# Fitting a nanobody to dihydroorotate dehydrogenase

A tryptophan, with its broad double ring, stands out on one strand of this site on dihydroorotate dehydrogenase. The site also takes in acidic side chains, helices and a loop containing proline. Every structure and binding outcome here is computed, not measured.

Target sequence: MKYRMVMYESNYIVVLVTVPNRDVGDEIARFLINDKLAACVNVINGLRSIYYWKGGVEEDNETLLIIKSRKDKLNDLIKSIRERHPYKVPEIIALPIIGGLTEYLEWINETLSRD

Starting nanobody: EVQLVESGGGVVQPGRSLRLSCAASGFTDDIKLMHWVRQAPGKGLEWIGWILKNGFTYYNPSLKSLVTISRDDSTNTLYLQMNSLRAEDTAIYYCARLIMYGHHVEEGYWGKGTLVTVSS

Modelled complex:
Amino acid sequence: MKYRMVMYESNYIVVLVTVPNRDVGDEIARFLINDKLAACVNVINGLRSIYYWKGGVEEDNETLLIIKSRKDKLNDLIKSIRERHPYKVPEIIALPIIGGLTEYLEWINETLSRD
Amino acid sequence: EVQLVESGGGVVQPGRSLRLSCAASGFTDDIKLMHWVRQAPGKGLEWIGWILKNGFTYYNPSLKSLVTISRDDSTNTLYLQMNSLRAEDTAIYYCARLIMYGHHVEEGYWGKGTLVTVSS
């Protein structure tokens, strides 16, 4: 049996971005979709951020972006998000999609390949 | 030398509108984010809003309906339009280039401020 190994290092990625509010999130999301840097962006309000800052625990309410794209788009994604993000060092982290529904992953690729 | 210079303050009657300007000079790096902040007599600083280089704005929710921030990159000038002014809007108004790390504001450049007095 010939097994085509779908490497756990597929070309598809999820990028997580924290933004201060939905307005910033929507602006970034629309730009990424229109510029073909992302196939889909989920904008999730109600993010509670709890973190250590200069000797104390801080708590904030923020918005989360879940961005579906390809690895070859990552550098352009980071650049575009930074230009549109109010923070000096925004949270932008990429995770590999190790697998998923084939039709959905193919849709990501087709969407990002259209003119 | 880095400078932020506000102008357009003065005495204005309640209910009127006023536009403040902030001229920025001497910055060696790209000015990504600019703020307007005010301080009423005897009170702490109150953040009004910020604007990104691409023109995207965000405002203090309590002031959102009363103010508009804009910028002109060709002249490196920041504007604050204020409408329906009330006595409680009497304050020194500052423009600032503030650096945000999350919700934390670090290191910044401040103008000298311009006084707005709302009085009949």

Numbering runs sequentially along each chain, without an antibody scheme. Initially, the nanobody's first two binding loops, CDR1 and CDR2, meet the target's helices and Pro86, while CDR3 reaches from target Lys88 to Trp53. Each step modifies the baseline, the best design so far, and substitutions carry forward only when the step improves on it.

## Tyrosine 58 to threonine, histidine 104 to tyrosine

If we introduce these substitutions, should we expect the binder to improve?

No, expect a decline. In the baseline, Tyr58 rests against target Asn21, and His104 hydrogen-bonds to target Tyr51 and Trp53. The variant cannot be placed reliably on the target, so its new contacts are unknown.

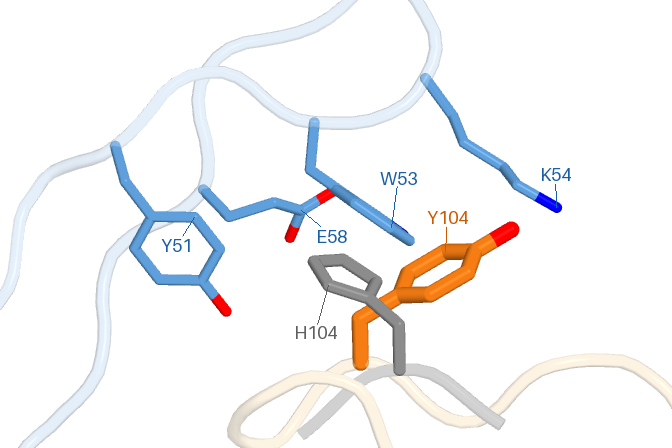
Histidine 104 (gray) to tyrosine (orange), with target Tyr51, Trp53 and Glu58 (blue). The close-ups each come from a single predicted structure, whose polar contacts are dashed; only those that persist from model to model count as bonds in the text.

## Tryptophan 50 to methionine, asparagine 54 to aspartate, tyrosine 101 to leucine

Which word fits this variant's binding: stronger or weaker?

Much weaker, by prediction. Binder Trp50 lies against target Val24 and Pro86, and Tyr101 against target Trp53, Lys88 and Val89, while Asn54 only grazes the surface. No dependable arrangement emerges. Losing two aromatic rings may matter, but the new charge could too.

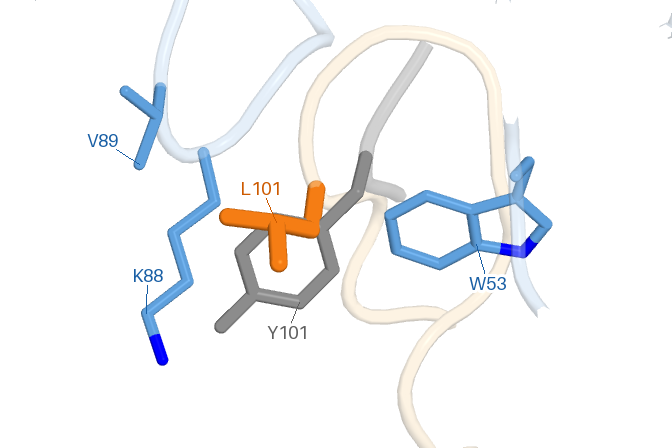
Tyrosine 101 to leucine, with target Trp53, Lys88 and Val89.

## Tyrosine 58 to asparagine

Is this substitution likely to strengthen binding?

Yes, likely. Where the CDR2 tyrosine leans on target Asn21, asparagine forms a hydrogen bond. Amides both donate and accept such bonds, which plausibly makes the two asparagines good partners. Asn58 joins the baseline.

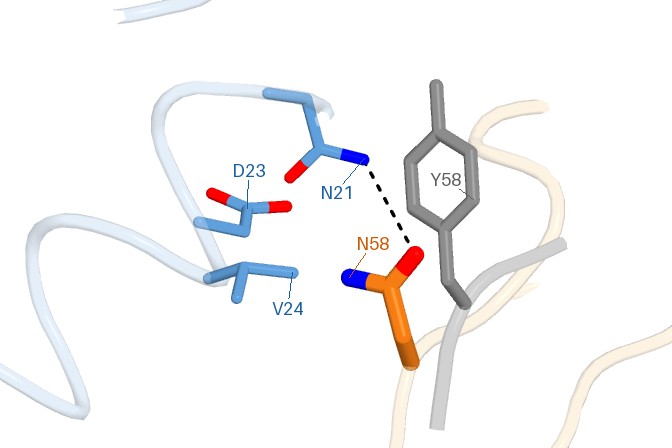
Tyrosine 58 to asparagine, with target Asn21, Asp23 and Val24.

## Asparagine 58 to tyrosine, methionine 100 to leucine, histidine 104 to methionine

Would this variant lose grip on the target?

Yes, its predicted grip loosens. The nanobody shifts, losing the hydrogen bonds from position 58 to target Asn21 and from 104 to target Tyr51. Tyr58 moves to the target's helices, and Met104 to target Pro20 and Tyr87. Leu100 keeps the backbone bond to target Lys88. No single substitution can be blamed.

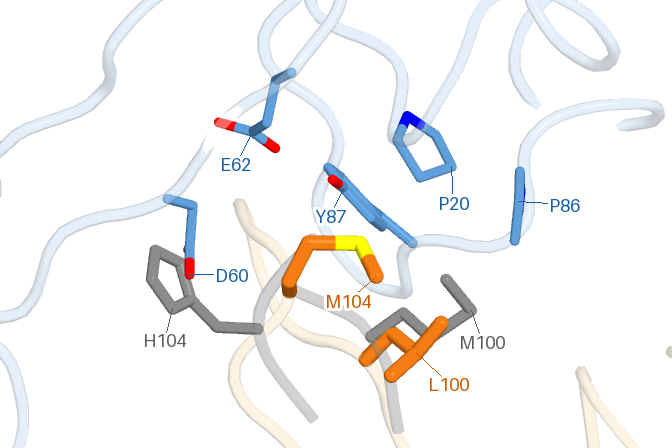
Histidine 104 to methionine and methionine 100 to leucine, with the old binder overlaid on the new pose, near target Pro20 and Tyr87.

## Tryptophan 50 to tyrosine, methionine 100 to valine

Is this pair expected to increase affinity?

No, a large decrease is expected. The baseline's Trp50 spans target Val24 and Pro86, while Met100 lies along target Tyr87. Smaller side chains may cover these surfaces poorly, though the variant yields no trustworthy complex to check.

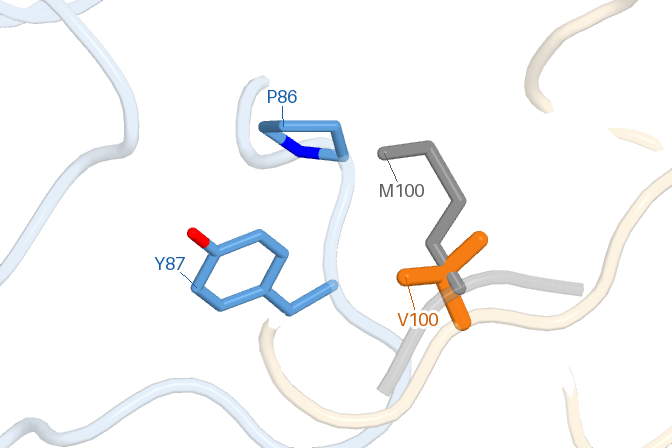
Methionine 100 to valine, with target Pro86 and Tyr87.

## Glutamate 106 to leucine

Up, down or flat: where does binding go?

About flat, in the model. Leucine keeps this CDR3 position against target Trp53 but gives up a salt bridge to target Lys54, and binder Tyr101 leaves target Lys88. The bridge appears dispensable. The baseline retains Glu106.

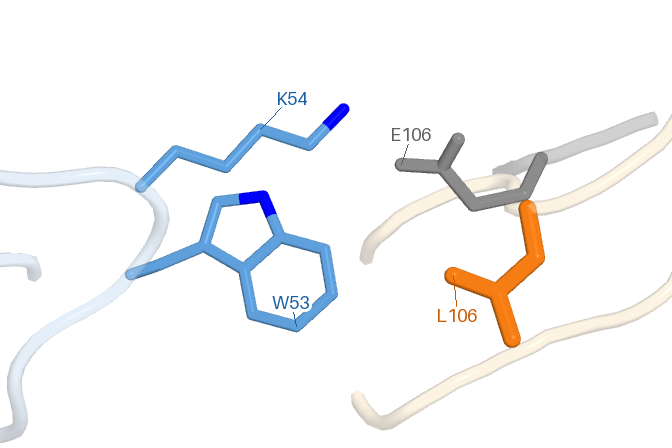
Glutamate 106 to leucine, with target Trp53 and Lys54.

## Tyrosine 101 to glutamate, histidine 104 to methionine

Should we expect these substitutions to improve the binder?

No, expect a decline. Both new side chains still touch target Trp53, but position 101 loses target Lys88 and Val89, and 104 loses its hydrogen bond and packing with target Tyr51. Rings may bridge these neighbors better than flexible chains do.

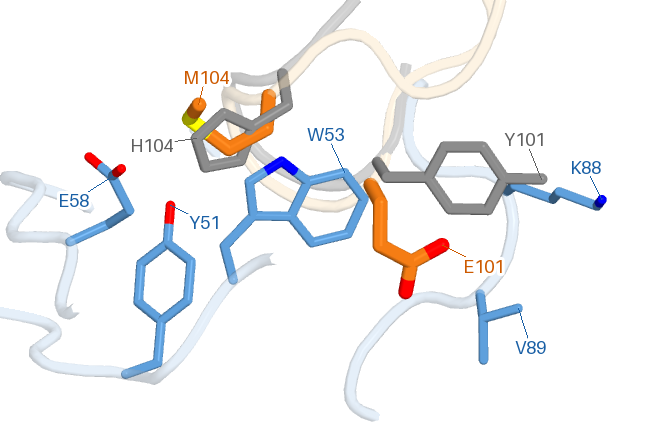
Histidine 104 to methionine and tyrosine 101 to glutamate, with target Tyr51, Trp53 and Lys88.

## Glycine 102 to phenylalanine, histidine 104 to aspartate

Is binding stronger or weaker with this pair?

Weaker, as computed. Phe102 gains contact with target Tyr51 and Trp53. Asp104 trades histidine's contacts for a hydrogen bond to target Trp53 and a salt bridge to target Lys54, while binder Glu106 leaves that tryptophan. The gains apparently fail to repay the losses.

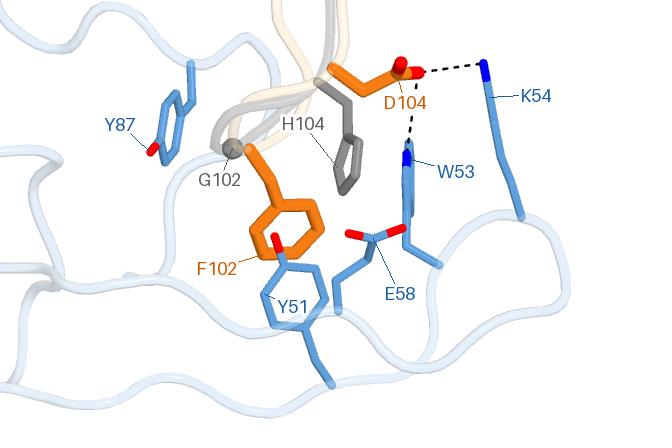
Histidine 104 to aspartate and glycine 102 to phenylalanine, with target Tyr51, Trp53 and Lys54.

## Phenylalanine 56 to tyrosine, methionine 100 to arginine

Are these substitutions likely to strengthen binding?

No, they are predicted to weaken it greatly. Binder Phe56 meets target Val24 and Glu27, and Met100 meets target Tyr87. Added polarity may disturb this packing, but the variant's placement is too uncertain to tell.

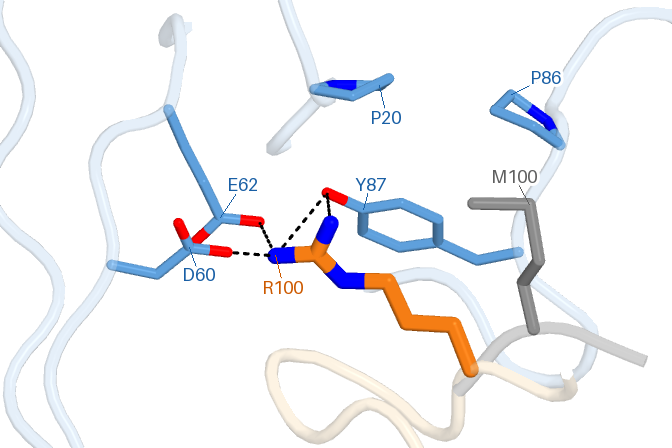
Methionine 100 to arginine, with target Asp60, Glu62 and Tyr87.

## Leucine 52 to asparagine

Would this substitution cost the nanobody grip?

Yes, the modelled grip loosens. Leucine in CDR2 sits against target Arg84, which asparagine hardly reaches. Arginine's hydrocarbon stem probably suits a nonpolar partner, and new contacts elsewhere, including a hydrogen bond from binder His103 to target Tyr87, do not compensate.

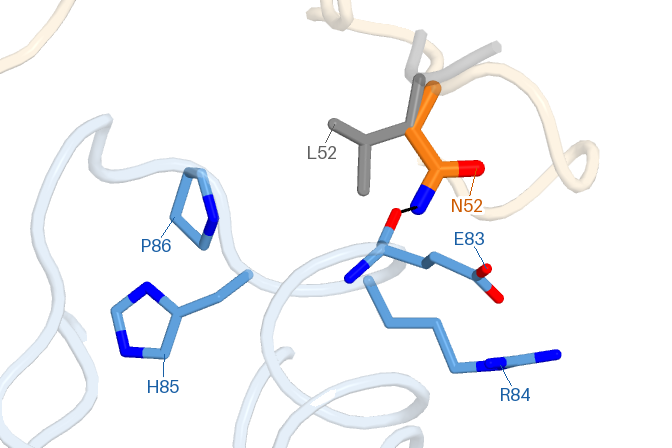
Leucine 52 to asparagine, with target Glu83, Arg84 and His85.

## Isoleucine 99 to glutamate, glycine 102 to arginine

Is affinity expected to rise with this pair?

Yes, an increase is expected. Where glycine merely brushes target Tyr87, Arg102 lies against target Tyr51 and Tyr87 and forms salt bridges with target Glu62 and Glu91. Glu99 has less contact with target Lys88 than isoleucine does. The contacts point toward arginine, but its effect is not isolated. Both substitutions enter the baseline.

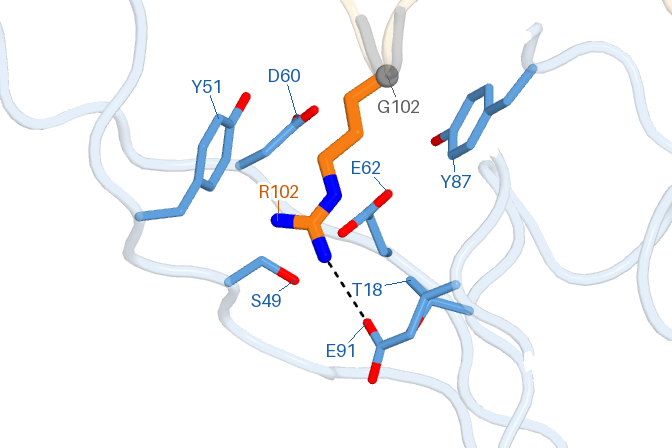
Glycine 102 to arginine, with target Tyr51, Glu62, Tyr87 and Glu91.

## Phenylalanine 56 to asparagine, asparagine 58 to threonine, arginine 102 to histidine

Does binding go up, go down or stay flat?

Sharply down, by prediction. Asn56 gains a hydrogen bond to target Glu27, but Thr58 loses the one to target Asn21. His102, shorter than arginine and usually neutral, replaces the salt bridges with a hydrogen bond to target Glu62. Each substitution may contribute.

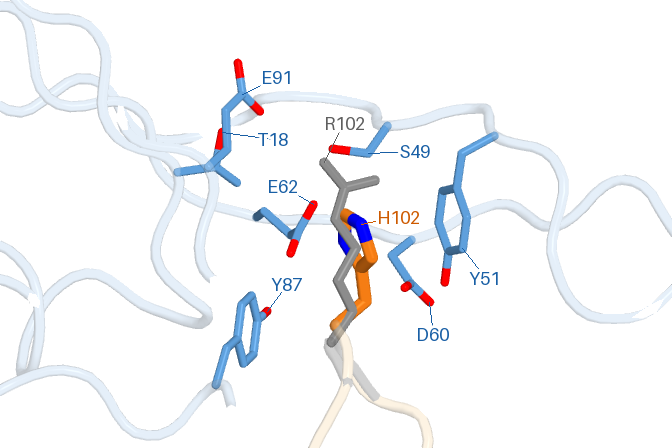
Arginine 102 to histidine, with target Tyr51, Glu62 and Glu91.

## Phenylalanine 56 to valine, tyrosine 101 to lysine

If we make both substitutions, should we expect improvement?

No, expect a steep decline. Val56 still touches target Glu27, and Lys101 keeps target Trp53 but loses target Lys88, perhaps through charge repulsion. Binder Glu99 gains a salt bridge to that lysine, while Arg102 loses packing against target Glu62. These modest changes do not fully explain the drop.

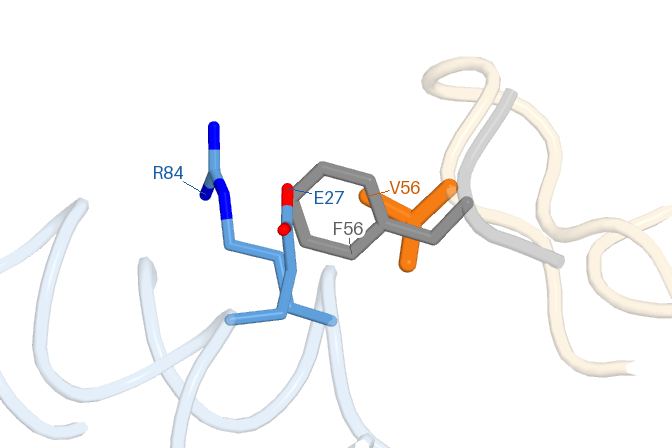
Phenylalanine 56 to valine, with target Glu27 and Arg84.

## Leucine 33 to isoleucine, leucine 52 to tyrosine

Stronger or weaker: which describes this variant?

Far weaker, in the model. Ile33 keeps contact with target Pro86. Tyr52 hydrogen-bonds to the backbone of target Arg84 but leaves target His85, and binder Met100 comes away from target Pro86 and Tyr87. The altered shapes may unsettle the fit along this loop.

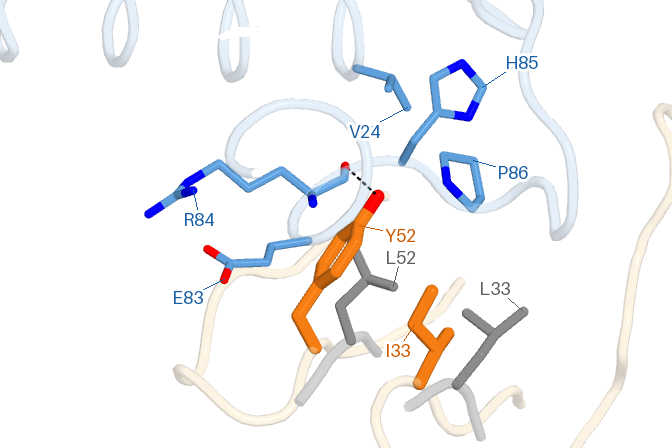
Leucine 52 to tyrosine and leucine 33 to isoleucine, with target Arg84, His85 and Pro86.

## Lysine 32 to histidine, asparagine 54 to valine, glutamate 106 to serine

Is this trio likely to strengthen binding?

Yes, likely. His32 keeps a hydrogen bond to the target backbone at His85, drops the one at Arg82 and settles against target Glu83. Val54 contacts target Glu83 and Arg84, which asparagine only skims. Ser106 gives up the bridge to target Lys54, while binder Glu99 gains one to target Lys88. Closer helix packing may explain the gain, and all three substitutions carry forward.

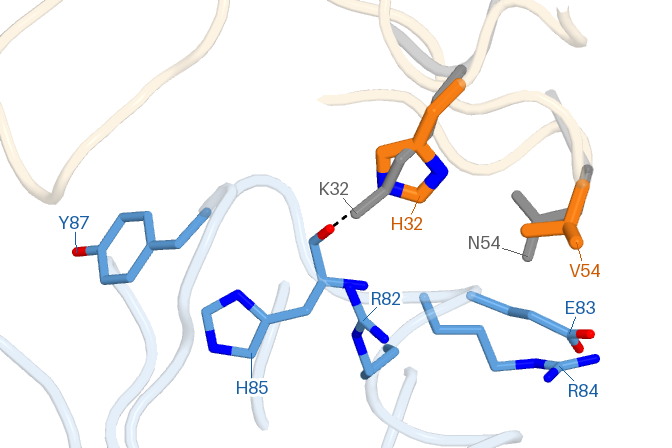
Lysine 32 to histidine and asparagine 54 to valine, with target Glu83, Arg84 and His85.

## Leucine 33 to tyrosine, leucine 52 to aspartate, phenylalanine 56 to tyrosine

Would the nanobody lose grip with these substitutions?

Yes, its predicted grip loosens greatly. The baseline's leucines cover target Arg84, His85 and Pro86, and Phe56 meets target Glu27. Extra bulk and charge may spoil that fit, though no reliable complex shows how.

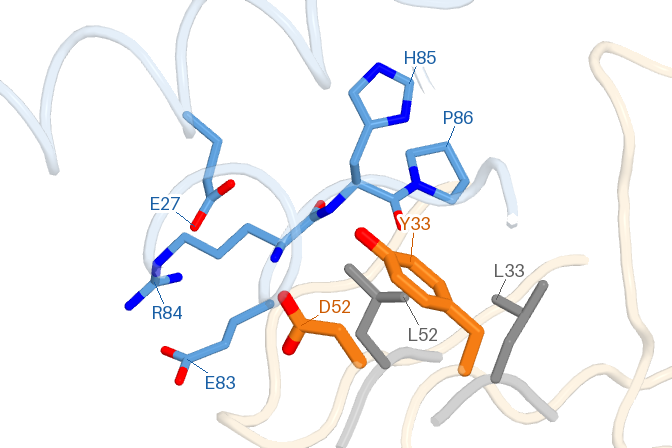
Leucine 33 to tyrosine and leucine 52 to aspartate, with target Arg84, His85 and Pro86.

## What does this target want from a binder?

The best design carries His32, Val54, Asn58, Glu99, Arg102 and Ser106, and is predicted to bind far better than the start.

Its sequence: EVQLVESGGGVVQPGRSLRLSCAASGFTDDIHLMHWVRQAPGKGLEWIGWILKVGFTNYNPSLKSLVTISRDDSTNTLYLQMNSLRAEDTAIYYCARLEMYRHHVSEGYWGKGTLVTVSS

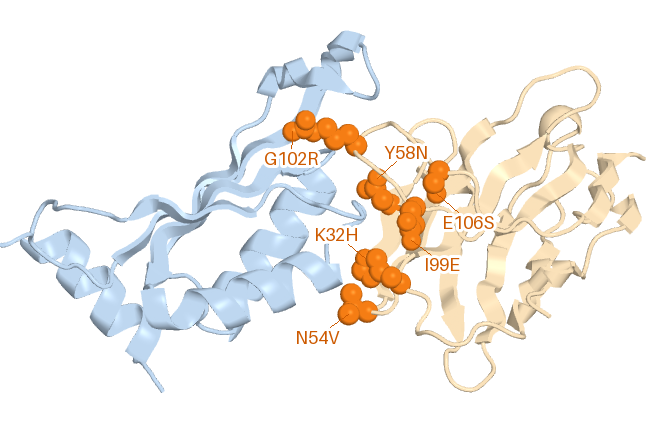
The final complex, with the target pale blue, the binder pale orange and side chains that differ from the start as orange spheres.

In CDR3, the predictions favor a long, positive side chain at 102, reaching target Glu62 and Glu91, together with glutamate at 99 beside target Lys88. They favor rings at 101 and 104 against target Trp53, and methionine at 100 along target Tyr87, its backbone bonded to target Lys88. Position 106 appears tolerant.

In CDR1 and CDR2, they favor nonpolar cover from Leu33, Trp50, Leu52 and Val54 over the target's Glu83 to Pro86 stretch, with His32 bonding to its backbone. Phenylalanine is favored at 56, and an amide at 58 for target Asn21.

The predictions argue against a small polar residue at 52. Less certainly, since the substitutions come in groups, they also discourage a bulky ring there, replacing Met100, or exchanging the rings at 50, 56, 101 and 104. A new hydrogen bond or salt bridge often fails to improve predicted binding when existing packing is lost.